The starting design is a 65-residue minibinder that lays its third strand alongside a strand of its target, a cupin type-2 domain-containing protein from Pseudomonadota. All structures and binding effects described here are computed, and none has been measured.

Target sequence: MTKVKDTASLIGDTFNPFPEPYKSILGDSECKGLGDLFGLTQFGVNLEILEPNAQSALRHWHTKSDEFLYLLEGELCLIMDGGEQVMKRGMCVGFPGGVENGHHLVNRSDKQAKFIVIGSRVAGDKAHYPDDDFKWVEASSGNWVACRKDGTRY

Starting design: MLTLEELIERLRKRFGEENVHFAKRSNFGGIPIDWIAVIKIDGYPHIFAAMKESELIKLLEEVLS

The predicted pose of the binder on its target:
Amino acid sequence: MTKVKDTASLIGDTFNPFPEPYKSILGDSECKGLGDLFGLTQFGVNLEILEPNAQSALRHWHTKSDEFLYLLEGELCLIMDGGEQVMKRGMCVGFPGGVENGHHLVNRSDKQAKFIVIGSRVAGDKAHYPDDDFKWVEASSGNWVACRKDGTRY
Amino acid sequence: MLTLEELIERLRKRFGEENVHFAKRSNFGGIPIDWIAVIKIDGYPHIFAAMKESELIKLLEEVLS
């Protein structure tokens, strides 16, 4: 039975699987998997909460998956190819899959910031990290490990 | 065949509670797959990911065997 949820009462995931130095660079955040609460399978809907100095992700772009961001609270700096822009409550942006415009959000304020991210789930999608010597490599079927771009493991 | 919950409990007993993390979440670390278990094996994190729960169960059963 579908039930309306109050997101404030949900306990999110704070785990960070990245190796150093990226774990420290990404800082502290909490992810609440909203879409998954309702069994949505075709796209993810996540509430992201970024502490001061945290980042939404390493700057990246997806080969296939679309991504959409909507600011709920606080301020975040959107960093893209060619520039930066401050996003505040009510602002939104989309990134079509396959467009090589690396992006991420950085909390340069002294307060928490919150946003919704929606991402499509497309088989064969890959992320590319233009600023970092980093990629995810499938070491065996379904088993992903953090590697440098030359393939050596972290 | 074990349930996902039973598998996670066994993995935690074998590898340590702090070394096994399970999440169903999209865009996890830039990996485009949702069913995720992160298991630290000999100090190194492995991300086991699949599009379906049954596929993740099979991966984790192999880790236990």

The binder's Ile47 and Ala49 make backbone hydrogen bonds with the target's Trp144 and Gly142. A long binder loop sets Phe28 against the target's Phe15 and Pro17, and Ile31 against Trp144. The binder's His21 and Arg25 engage the target's Asp13, while its Asp34 pairs with the target's Arg121. Each variant is built on and compared with the incumbent, the best design so far.

The R25F and I31Y variant is predicted to bind the target far worse. No reliable pose emerges, so contacts cannot explain the result. In the binder's loop, aromatic rings replace both the arginine that paired with the target's Asp13 and the isoleucine that met its Trp144.

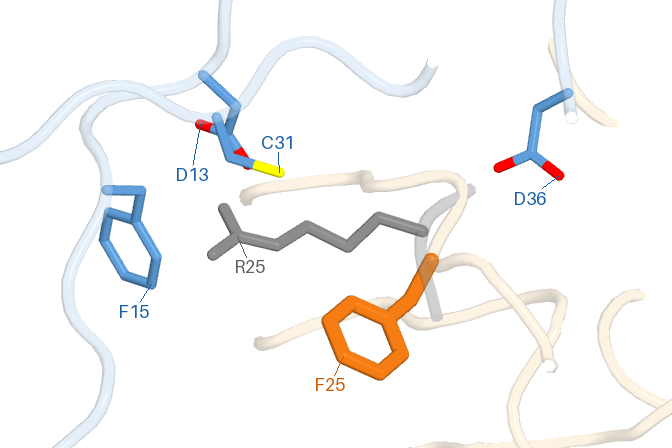
R25F, with the variant laid onto the earlier pose near the target's Asp13, Phe15 and Cys31; the old side chain is gray, the new one orange and target residues blue. Here and below, any dashes link polar atoms that lie close in one sampled model; the text goes by what most predictions agree on, which may be fewer bonds.

P45I with I47V, applied to the third strand, yields a binder predicted to be tighter. Proline only grazed the target, whereas Ile45 reaches its Pro19. The smaller Val47 gives up side-chain contact with the target's Pro17 and Trp144 but keeps Trp136 and the backbone pairing. Both new residues are beta-branched and may suit a strand well. The pair is carried forward.

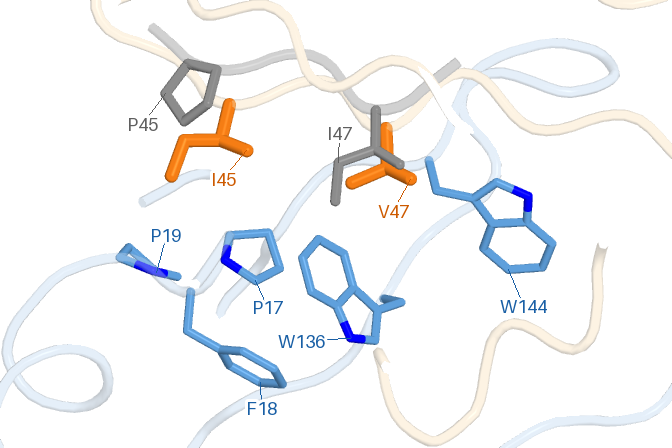
P45I and I47V beside the target's Pro17, Pro19, Trp136 and Trp144.

The predicted consequence of H46D with V47I is weakened binding. The binder's Asp46 gains a salt bridge to the target's Arg153 but loses histidine's contacts with Asn143 and Val145. Ile47 regains side-chain contact with the target's Trp144, yet the binder's Ala49 loses its bond to Gly142, suggesting a disturbed strand pairing.

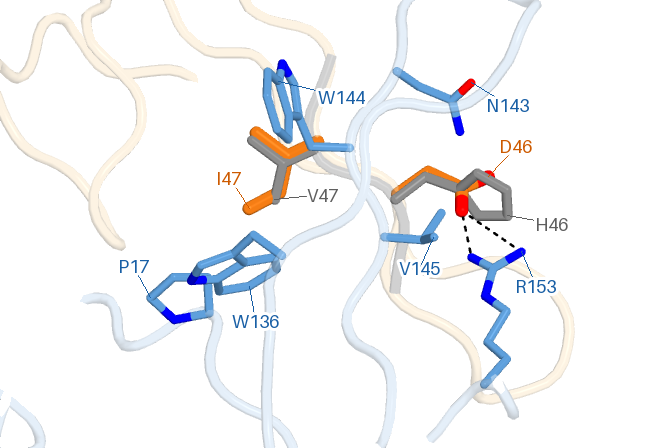
H46D and V47I with the target's Asn143, Trp144, Val145 and Arg153.

A49L is modelled as a strongly affinity-reducing change. At this third-strand position, leucine keeps the backbone bond to the target's Gly142 and adds contact with Trp144. The contacts do not explain the loss, though the site may have little room for a larger side chain.

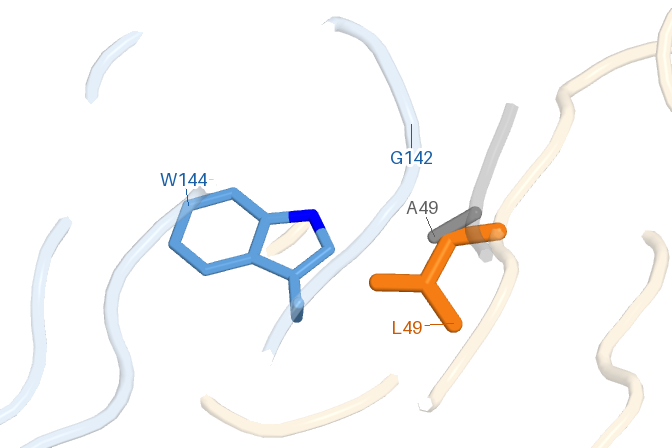
A49L beside the target's Gly142 and Trp144.

The I45L and H46Y variant is expected to bind far worse. The binder's Leu45 still meets the target's Pro19, while Tyr46 keeps Val145 and trades a hydrogen bond to Asn143 for one to Arg153. As with H46D, reaching Arg153 at the expense of Asn143 accompanies a loss, although neither substitution is isolated.

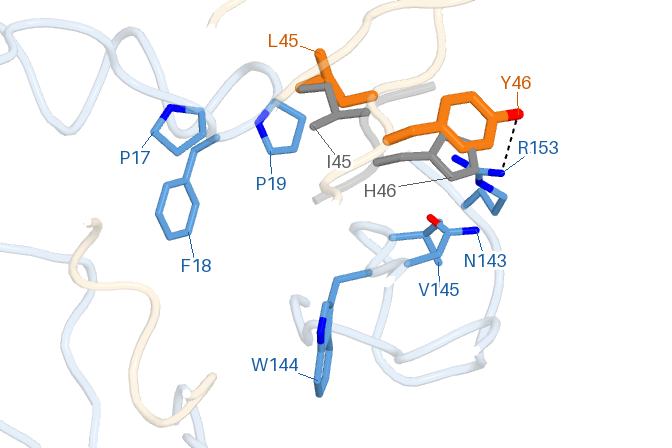
I45L and H46Y with the target's Pro19, Asn143, Val145 and Arg153.

V47Y yields a binder predicted to be about equivalent to the incumbent. Tyrosine keeps the strand pairing and the contact with the target's Trp136, spreads over Pro17, Trp144 and Val145, and hydrogen-bonds to the Pro17 backbone. The site seems to accept bulk without rewarding it, and Val47 stays.

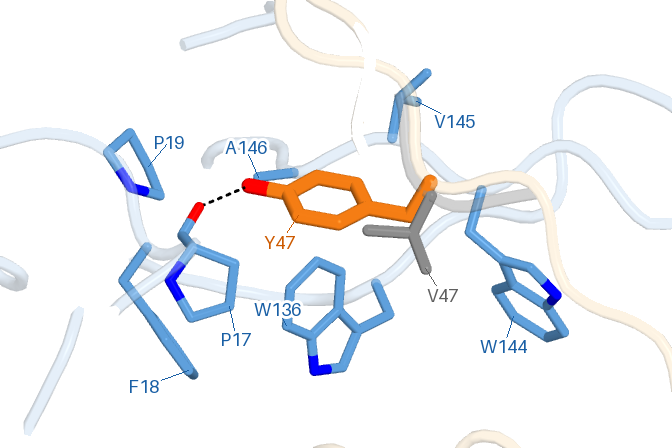
V47Y among the target's Pro17, Trp136, Trp144 and Val145.

I31N with L59H has the computed consequence of weakening binding. In the binder's loop, Asn31 leaves the target's Trp136 and Trp144, which isoleucine covered. In its second helix, His59 adds a hydrogen bond to the target's Ser141 backbone. The lost hydrophobic contact plausibly outweighs that gain.

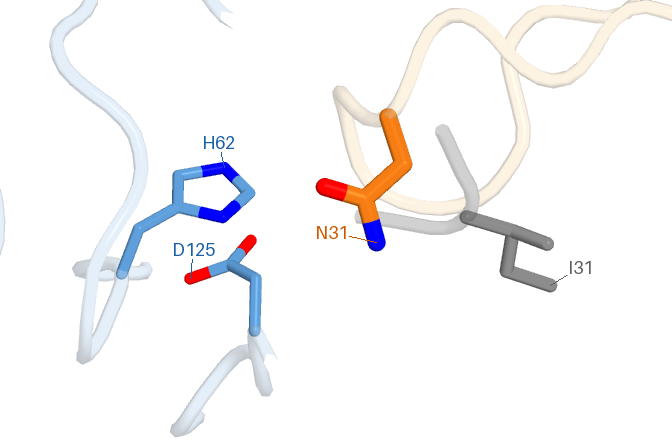
I31N near the target's His62 and Asp125, with the old binder laid onto the new pose.

H21R, in the first strand, is predicted to reduce affinity. Arginine turns the hydrogen bond with the target's Asp13 into a salt bridge and still rests against Phe15. Nothing in the contacts accounts for the decline, but a compact polar ring may fit here better than a long, flexible chain.

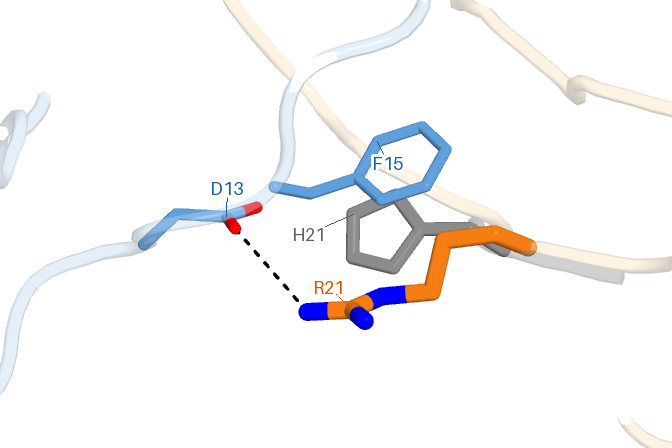
H21R with the target's Asp13 and Phe15.

The V38Y and G43Q variant is predicted to bind worse. On the binder's second strand, Tyr38 meets the same target residues as valine, Phe15 and Pro17. In the following loop, Gln43 only brushes the target's Tyr154, as glycine did. The added bulk finds no new partner, and the cause of the loss is unclear.

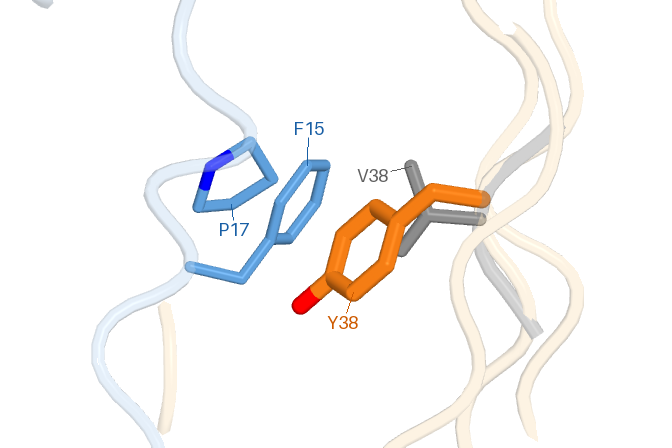
V38Y against the target's Phe15 and Pro17.

F48R with A49E yields a looser binder in the model, and the pose changes. Arg48 has no lasting target contact, where phenylalanine lay against Asn143. Glu49 loses the backbone bond to the target's Gly142 and lies by Phe15 instead. This end of the binder's strand may accommodate long, charged side chains poorly.

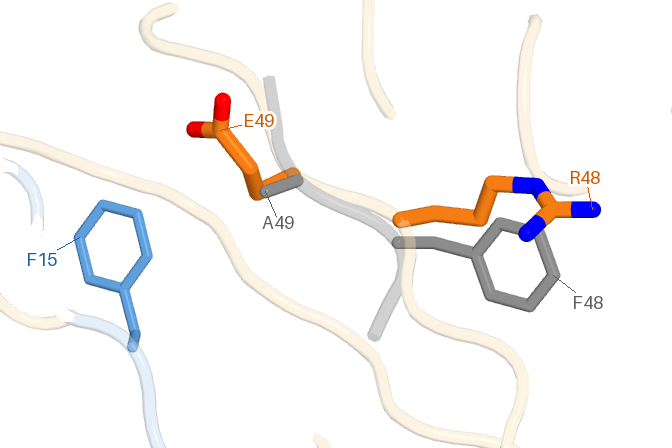
F48R and A49E with the target's Phe15, the old binder laid onto the new pose.

The expected consequence of S26H with I45Y is roughly preserved binding. In the binder's loop, serine had no persistent partner, while His26 reaches the target's Gly44 and Gly119, hydrogen-bonding to the latter's backbone. The binder's Tyr45 exchanges the target's Pro19 for Phe15. The substitutions may be neutral or may offset each other, and neither is kept.

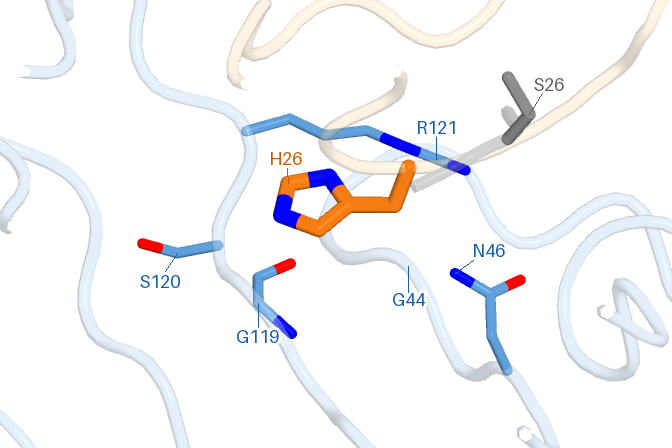
S26H near the target's Gly44, Gly119 and Arg121, with the old binder laid onto the new pose.

R25V with I45V is computed to be an affinity-reducing change. The binder's Arg25 only skims the target in the incumbent, and Val25 makes no stable contact. The shorter Val45 no longer rests on the target's Pro19, so beta-branching without enough reach may be insufficient.

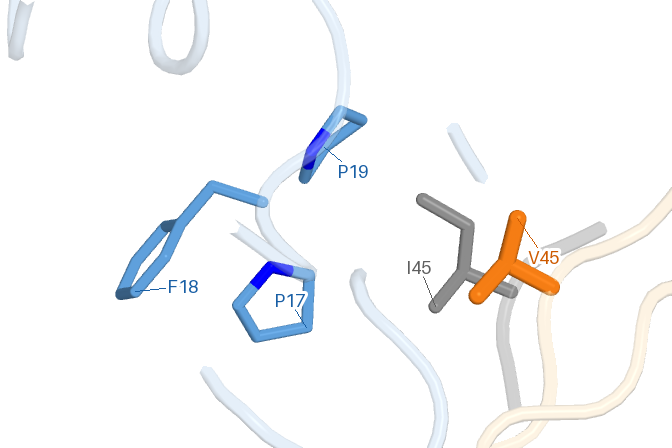
I45V near the target's Pro17, Phe18 and Pro19.

The F48L and A49L variant is expected to bind far worse. It has no dependable pose in which to trace the former contacts with the target's Asn143 and Gly142. A49L alone was already very costly, so this says little about leucine at binder position 48.

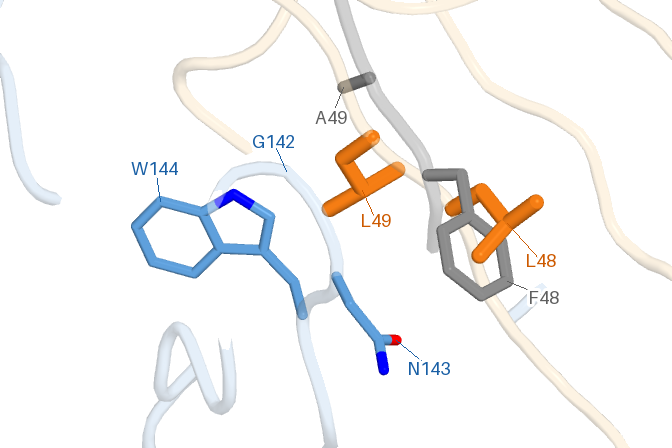
F48L and A49L with the target's Gly142, Asn143 and Trp144.

H21F with G29P yields a binder predicted to be looser. Phe21 keeps the target's Phe15 but cannot hydrogen-bond to Asp13. In the binder's loop, Pro29 loses glycine's backbone bond to the target's Tyr129, perhaps because proline lacks an amide hydrogen and restricts the backbone. Either loss could matter.

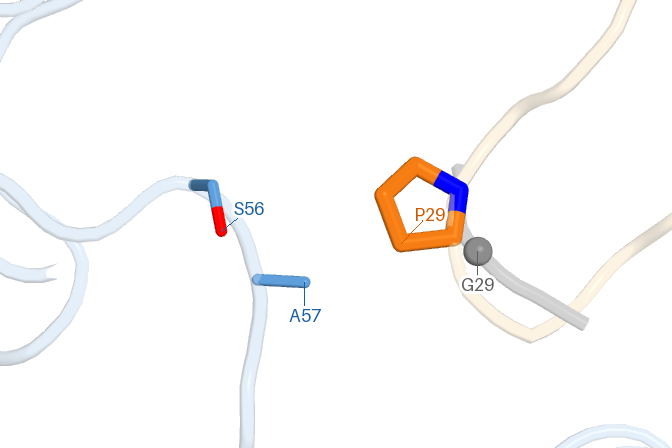
G29P near the target's Ser56 and Ala57.

For G30Q with F48S, the modelled consequence is greatly weakened binding. The binder's Gln30 reaches the target's Ala57, where glycine made only glancing contacts, and Ser48 hydrogen-bonds to Asn143 instead of covering it with a ring. The binder's Ile31 and His46 lose the target's Trp144 and Val145 respectively, so the cost may come from disturbed neighbours.

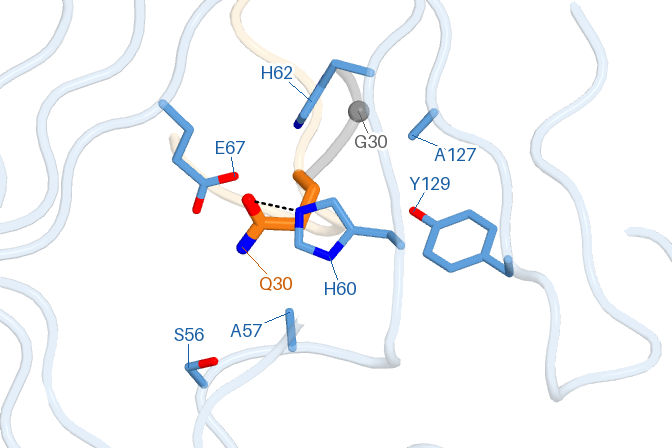
G30Q among the target's Ala57, His60, His62 and Tyr129.

P32S is predicted to be an affinity-enhancing change. Both proline and serine make only faint contact with the target around Arg121 and Asp125, so no new interaction explains the gain. Serine may let the binder's loop settle more easily, or suit these polar surroundings. It joins the incumbent.

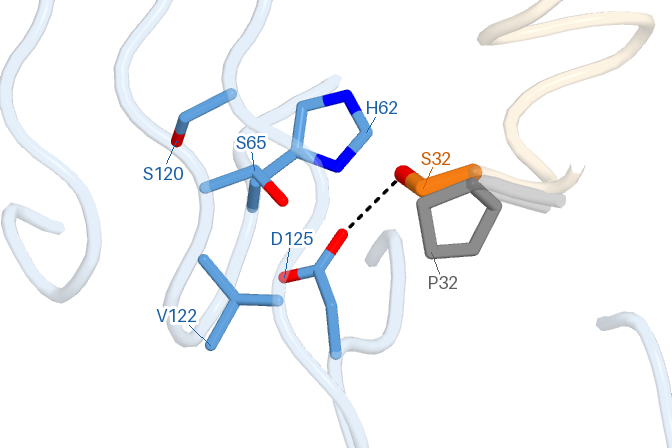
P32S near the target's Ser65, Ser120, Val122 and Asp125.

The A23K and I31Q variant is expected to bind far worse. On the binder's first strand, Lys23 remains marginal to the target's Asp13, and nearby Arg25 loses the salt bridge it makes with that residue in the incumbent. The binder's Gln31 keeps the target's Trp144 but loses Trp136, again suggesting that an amide serves these rings poorly.

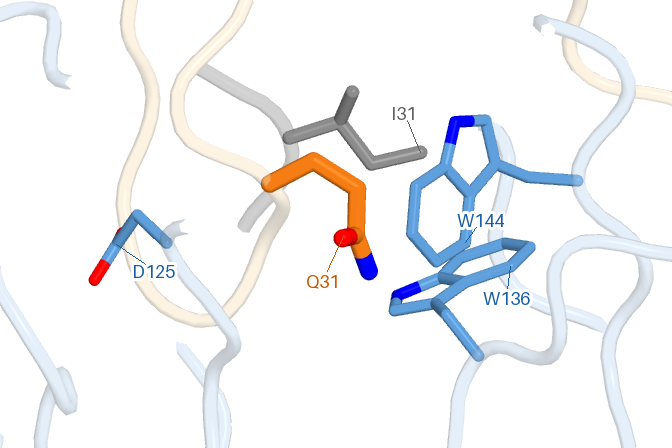
I31Q with the target's Asp125, Trp136 and Trp144.

I33A with D34N yields a tighter binder by prediction. Binder position 33, in the loop, contributes little contact either way. At the start of the second strand, Asp34 paired with the target's Arg121 but sat close to its negatively charged Asp36. Neutral Asn34 hydrogen-bonds to Arg121 and adds contact with Thr41. Relief of repulsion is a plausible reason, though not isolated, and both substitutions are carried forward.

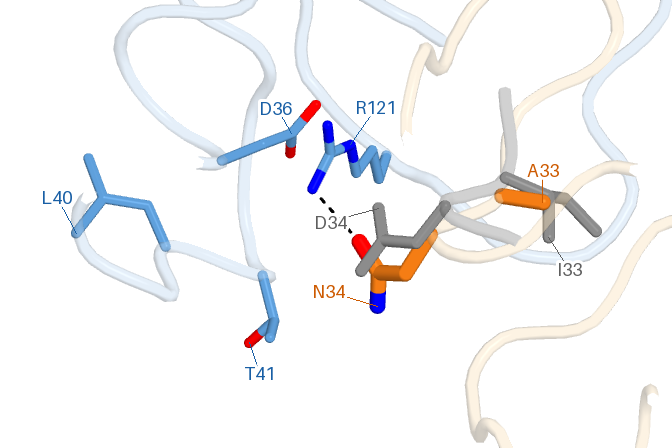
I33A and D34N with the target's Asp36, Thr41 and Arg121.

The computed consequence of F28P with G30E is greatly weakened binding. In the binder's loop, Pro28 keeps the target's Pro17 but loses Phe15, while Glu30 pushes against Phe18, His60 and Tyr129. The binder's third strand also loses backbone bonds to the target's Ala146 and Gly142, suggesting that changes in the loop can unsettle the strand pairing.

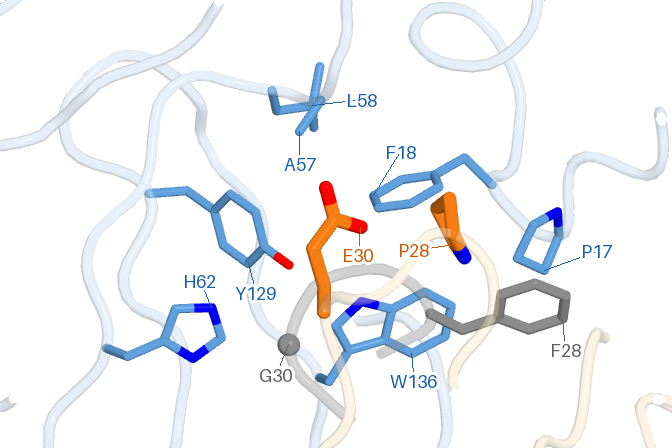
F28P and G30E with the target's Pro17, Phe18, Tyr129 and Trp136.

The best design overall carries P32S, I33A, D34N, P45I and I47V. It has a confidently modelled interface and is predicted to bind far better than the start.

Final design: MLTLEELIERLRKRFGEENVHFAKRSNFGGISANWIAVIKIDGYIHVFAAMKESELIKLLEEVLS

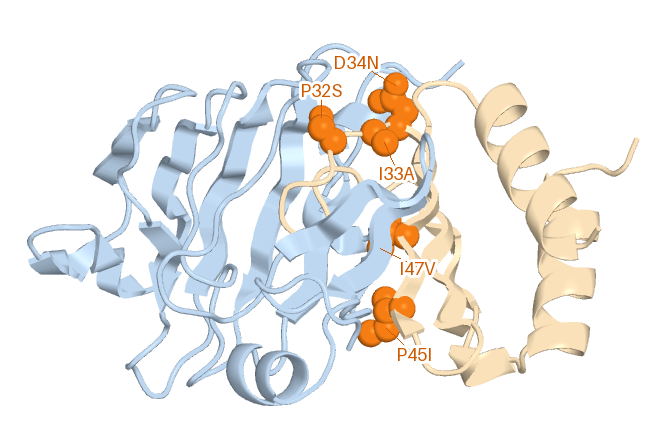
The whole final complex, with the target pale blue, the binder pale orange and side chains that differ from the start as orange spheres.

The predictions favor a binder whose positions 45, 47 and 49 pair through the backbone with the target's Ala146, Trp144 and Gly142. Along that strand they favor isoleucine at 45 to reach the target's Pro19, valine or tyrosine at 47 against Trp136, and a small alanine at 49. His46 and Phe48 are worth keeping beside the target's Asn143, though neither was changed alone.

Elsewhere in the binder, they favor His21 at the target's Asp13, Phe28 and Val38 over its Phe15 and Pro17, and an aliphatic Ile31 against its tryptophans. The loop fares best with glycines at 29 and 30 and serine at 32, followed by Ala33 and a neutral Asn34 near the target's Asp36 and Arg121. Of these preferences, only those at 21 and 32 rest on single substitutions.

The predictions argue against bulk at binder position 49 and, less directly, against polar residues at 31, long side chains at 30 and prolines at 28 or 29. They also discourage adding a salt bridge or extra contact for its own sake, since such additions repeatedly come with no computed gain.